Designing a minibinder against a Chloroflexota sugar-binding protein

The target is a sugar ABC transporter substrate-binding protein from Chloroflexota.

Target sequence: MSTNQGFSRRNFLKGGMFAGGGLLAANLFAFMEYRRAHAQDQPLRAAMSSAGLAGTWNAQGQEAALRWGELLGVDITWFDGEFDPAIQRGRIDQMATETWDFVAIQPGSIGTLVEPVQAMIDAGTPVIDMDTLIAPLDQLQAMGILTLIAPNNVFMSESVVRILMQRMGGAGKIAHIGGQPGHTGAQARGQGFLNVVAQYPDVEVVADEPANWDNAQAAALTETILNRNPDLKAIFADNDDMALAAQQAVANAGLTDQVFVGGVDAMTNAIEAVADGRLVATARNSSTRIHGWSVIAGAYAATVGLEEARNNVPFFVLADGPLITNEIDSNPDLAAEPWKLNNYGLSVAEGLIWAENQLVF

Starting binder sequence: MSPIILMVQNLFDFVFGILEKFSEDDDEFGDDLAKFYKKFRELLKDKRKHHDDDDDDDLFDELMADLKDIFKDF

All structures and binding changes described here come from computer predictions for each variant, and none has been measured.

What happens when the starting binder takes F12Y/G17A? The mutant is expected to be a weaker binder. Both positions lie in the binder's first helix, where Phe12 rests against target Phe29 and Gly17 has no stable partner. A hydroxyl may suit that aromatic contact poorly, or the added methyl may cause crowding, but the mutant cannot be placed reliably enough to tell. The starting design remains the parent sequence.

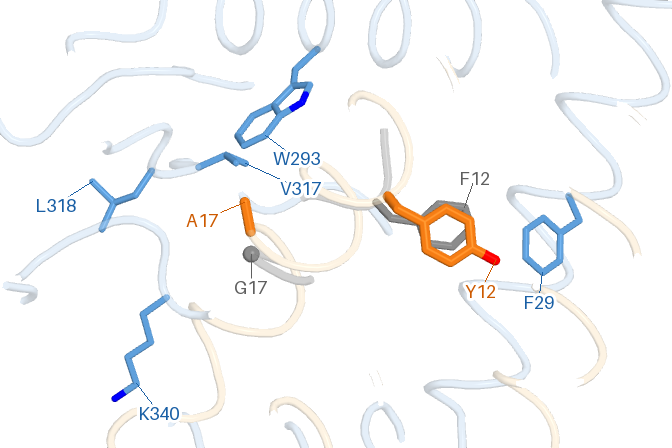
F12Y/G17A near target Phe29, Trp293 and Val317, with old side chains in gray, new ones in orange and target residues in blue. Here and below, any dashes link polar atoms that lie close in one sampled model; the text follows the consensus of the predictions, so the two can differ.

How does I18Y/F71I compare? It comes out about level in the prediction. In the first helix, Tyr18 keeps the contact Ile18 had with target Pro314 but loses Leu24. In the third, Ile71 holds target Ala25 and Phe29 without reaching Phe18 and Gly22 as the phenylalanine did. The binder shifts and sheds other contacts too, so the contacts leave the even result unexplained. Neither substitution is kept.

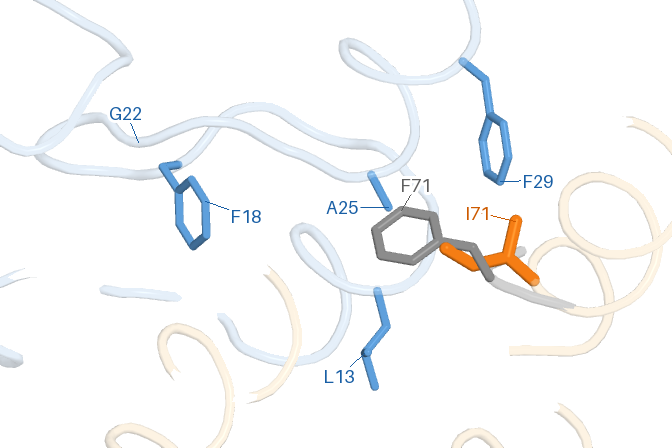
F71I beside target Phe18, Gly22, Ala25 and Phe29.

What is the effect of R41N/L67K? The pair is computed to be unfavorable and is dropped. Binder Arg41, in the second helix, has no lasting contact with the target, while Leu67, in the third, lies against target Phe29. Putting a charge on that nonpolar contact is a plausible cause, although the mutant's position is too uncertain to confirm it.

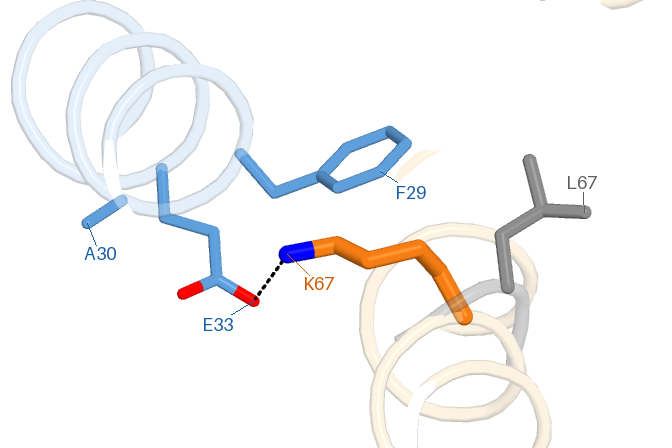
L67K near target Phe29, Ala30 and Glu33.

How does the binder respond to F12L/F60E? It falls far behind in the prediction, with no dependable binding arrangement, and the parent sequence stands. Binder Phe60, in the third helix, normally sits against target Arg36, Trp68 and Leu71. Glutamate might pair with the arginine, but it offers little to the two hydrophobic residues. Leu12 also removes the ring that met target Phe29, so both substitutions may contribute.

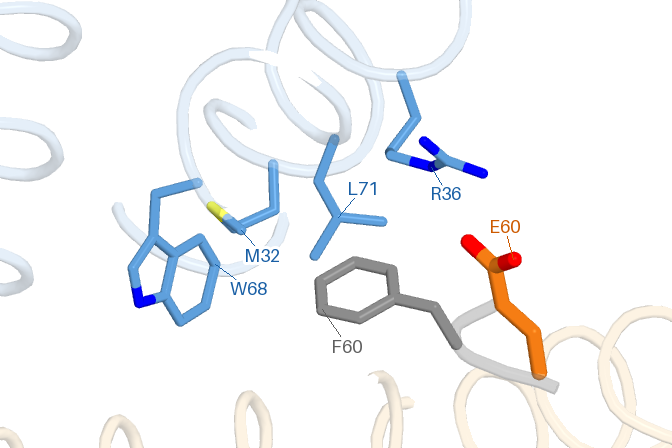
F60E laid onto the parent sequence's pose, with target Met32, Arg36, Trp68 and Leu71.

What about R41K/M64Q? This mutant is expected to be a much weaker binder and is also discarded. Lys41 conserves the charge at a position with no regular target partner. Gln64 puts a polar amide in the third helix where methionine met target Phe29 and Met32. That makes M64Q the likelier cause, though it is not tested alone and the mutant has no trustworthy placement.

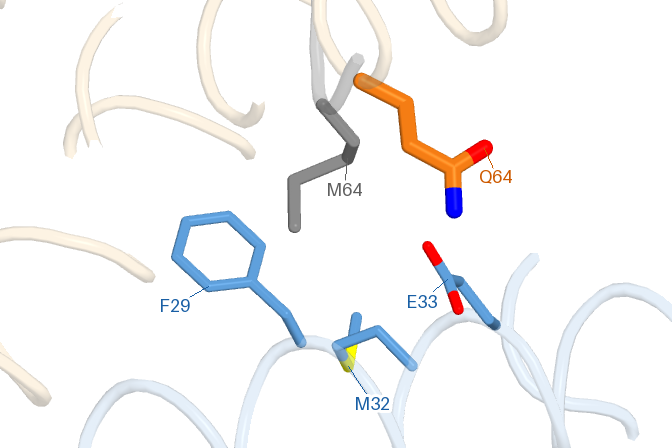
M64Q laid onto the parent sequence's pose, with target Phe29, Met32 and Glu33.

Where does M7I/E20W/F60L land? It comes out behind in the prediction and is not kept. In the binder's first helix, Met7 contacts target Arg67, Trp68 and Leu71, while Glu20 only grazes target Asn342. Isoleucine branches close to the backbone, and Leu60 is smaller than the ring it replaces, so either could loosen the fit around target Trp68. With the new arrangement uncertain, bulky Trp20 cannot be ruled out either.

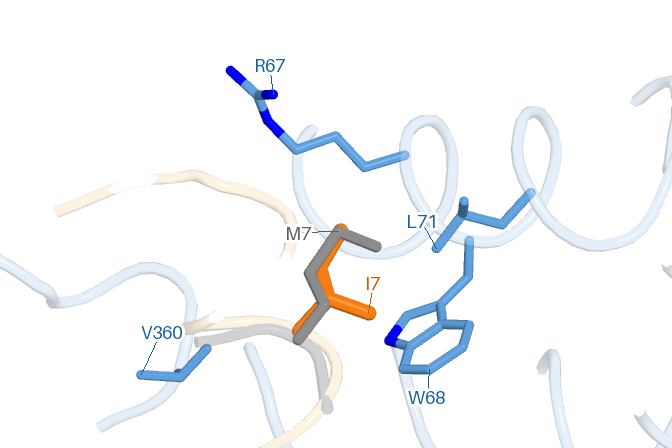
M7I laid onto the parent sequence's pose, with target Arg67, Trp68 and Leu71.

What does N10V/I18W/F29M do? Predicted binding is essentially unchanged. In the first helix, Val10 gives up the side-chain hydrogen bond from Asn10 to target Trp293, retains the one involving backbone, and adds target Trp68 and Val360. Trp18 adds target Val313 to Leu24 and Pro314. In the second helix, binder Met29 loses the phenylalanine's contact with target Phe18 and just brushes Gly21. Gains and losses may cancel as the binder shifts, and the parent sequence stays.

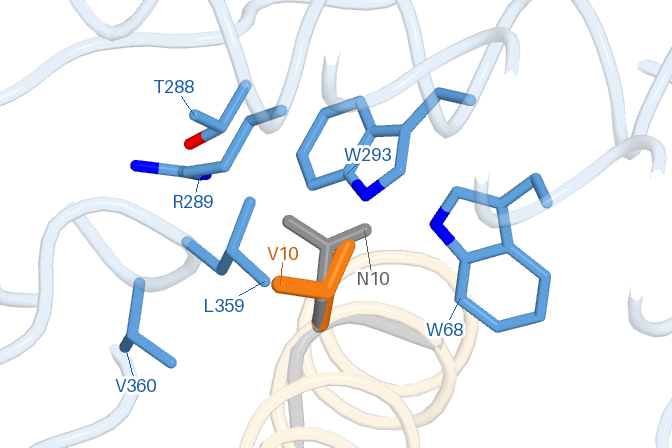
N10V among target Trp68, Arg289, Trp293 and Val360.

How does N10E/L11F/S23A fare? It comes out far ahead in the prediction and becomes the parent sequence. All three substitutions are in the first helix. Glu10 trades the side-chain hydrogen bond to target Trp293 for a salt bridge with Arg289, which binder Asp13 already engages. Phe11 keeps the leucine's contacts with target Leu28, Met32 and Ile296, and exchanges Trp68 for Phe29. Ala23 skims target Trp339, where serine had no steady partner. Charge pairing and fuller hydrophobic packing probably both help, but their shares cannot be separated.

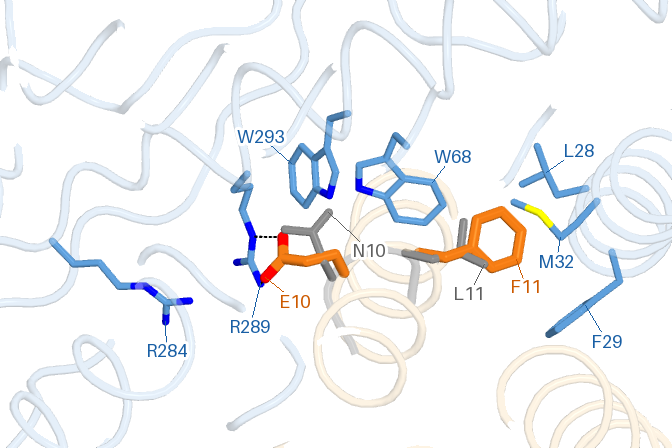
N10E/L11F with target Leu28, Phe29, Met32, Arg289 and Trp293.

What follows from adding F29S/F71Y? The computed effect is roughly neutral. Binder Phe29 has no consistent contact in this parent sequence, whereas Ser29 hydrogen-bonds to the backbone of target Met17. Tyr71 leaves target Phe29 for Gly22, Ala25 and Ala26, bonding to the Gly22 backbone. The binder moves, and its Phe12 also loses target Phe29, which may offset the new bonds. The pair is not carried forward.

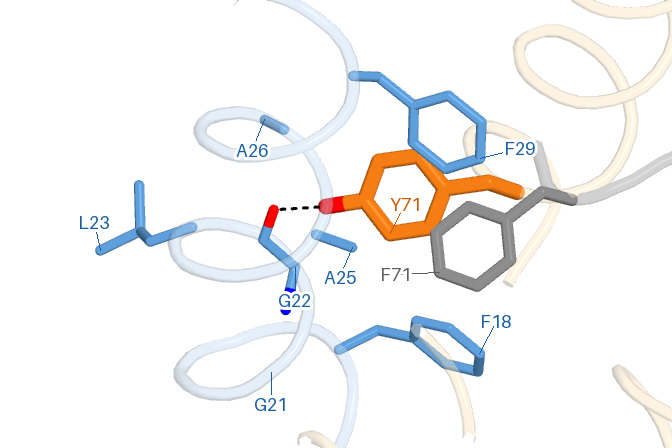
F71Y beside target Gly22, Ala25, Ala26 and Phe29.

What is the result of L6N/M7L? The pair is computed to be favorable and joins the parent sequence. Early in the first helix, Leu6 leaned on target Phe361, while Asn6 hydrogen-bonds to the backbone of target Asn357. Leu7 keeps the methionine's contacts with target Arg67 and Trp68 but releases Leu71. As the binder resettles, its Asp57 takes up target Leu71 and forms a salt bridge with Arg67. These new polar links may outweigh the few contacts lost elsewhere.

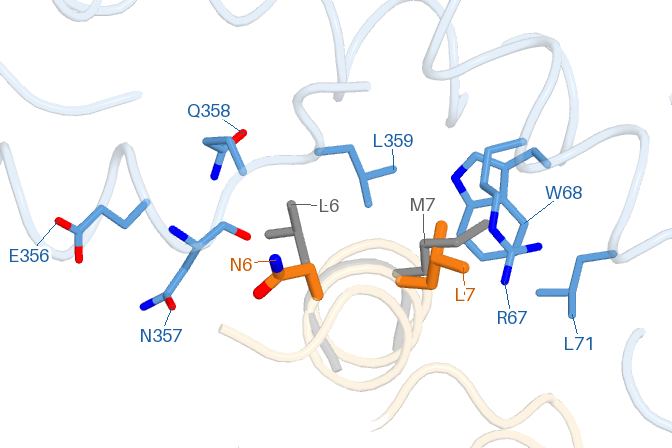
L6N/M7L with target Arg67, Trp68, Leu71 and Asn357.

How does E20F/F74L perform? The mutant is expected to be a stronger binder and becomes the parent sequence. Binder Glu20 lay against target Trp339 and Lys340, and Phe20 meets only the tryptophan, a natural partner for an aromatic ring. At the binder's C-terminus, Phe74 hardly reached target Phe18 and Gly22, whereas Leu74 settles against Gly21. A closer nonpolar fit at either site could explain the gain.

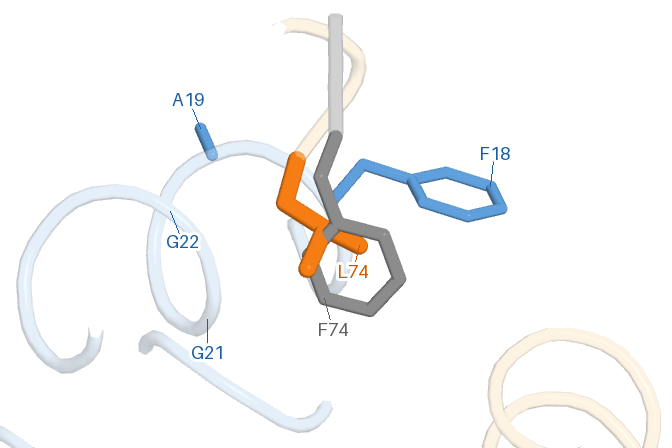
F74L near target Phe18, Gly21 and Gly22.

What comes of P3E/G17T? The prediction shows no clear difference, so neither is kept. In the binder's opening loop, Glu3 swaps the proline's contact with target Gln358 for a salt bridge to Arg67. Thr17 reaches target Trp293, which glycine did not. However, the binder shifts and its Phe20 loses target Trp339, perhaps canceling those additions.

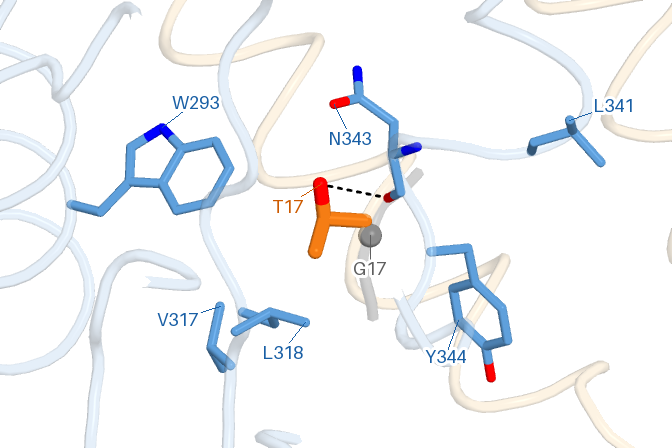
G17T near target Trp293, Val317 and Leu318.

And how does P3E/F22Y turn out? It is computed to bind about as well as the parent sequence, which is retained. Glu3 again pairs with target Arg67. In the first helix, Tyr22 preserves the phenylalanine's contact with target Leu24, adds Asn312 and Pro314, and hydrogen-bonds to the backbones of Asn311 and Asn312. Why these extra contacts bring no gain is unclear.

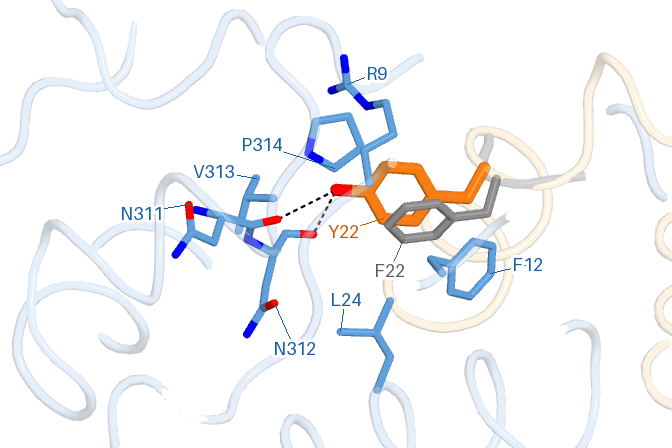
F22Y beside target Leu24, Asn311, Asn312 and Pro314.

What happens with F20Y/F29Y/F71V? The combination is computed to be unfavorable and is set aside. Tyr20 adds target Lys340 and Leu341 to Trp339, binder Tyr29 gains target Phe18, and Val71 still meets target Ala25 and Phe29. The losses appear elsewhere: binder Asp57, Asp61 and Leu74 no longer rest on target Leu71, Arg36 and Gly21, respectively. The small valine may seat the third helix less well, but no substitution is isolated.

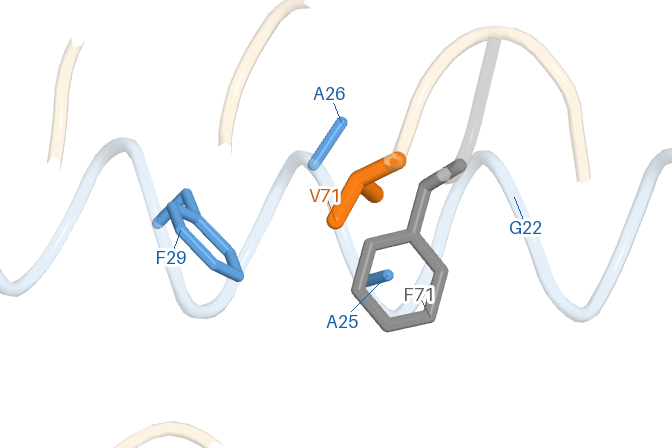
F71V near target Ala25 and Phe29.

The best design carries L6N/M7L/N10E/L11F/E20F/S23A/F74L. It has a confidently modelled interface and is expected to be a much stronger binder than the starting design.

Final binder sequence: MSPIINLVQEFFDFVFGILFKFAEDDDEFGDDLAKFYKKFRELLKDKRKHHDDDDDDDLFDELMADLKDIFKDL

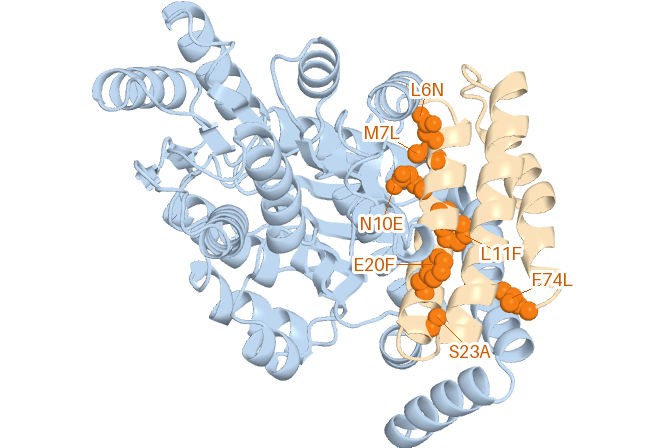
The final complex, with the target in pale blue, the binder in pale orange and side chains that differ from the start as orange spheres.

For this target, the predictions favor a hydrophobic face built from the binder's first and third helices. Binder Phe11, Phe12, Val15, Met64 and Phe71 gather around target Phe29. Binder Leu7 and Phe60 cover target Trp68, Phe14 meets Trp293, Phe20 meets Trp339, and Leu74 rests on Gly21.

Around that face, the favored design supplies charge partners: binder Glu10 and Asp13 for target Arg289, Asp57 for Arg67, Asp61 for Arg36, and Lys68 for Glu33. A small polar residue suits binder position 6, where asparagine bonds to the target backbone, at Gln358 in the final model.

The predictions argue against charged or polar side chains at binder positions 60, 64 and 67, and against replacing Phe12 or Phe60, although each such substitution came with others. Binder positions 3, 18, 22 and 29 appear more tolerant, but new contacts there bring no computed advantage in the combinations tried.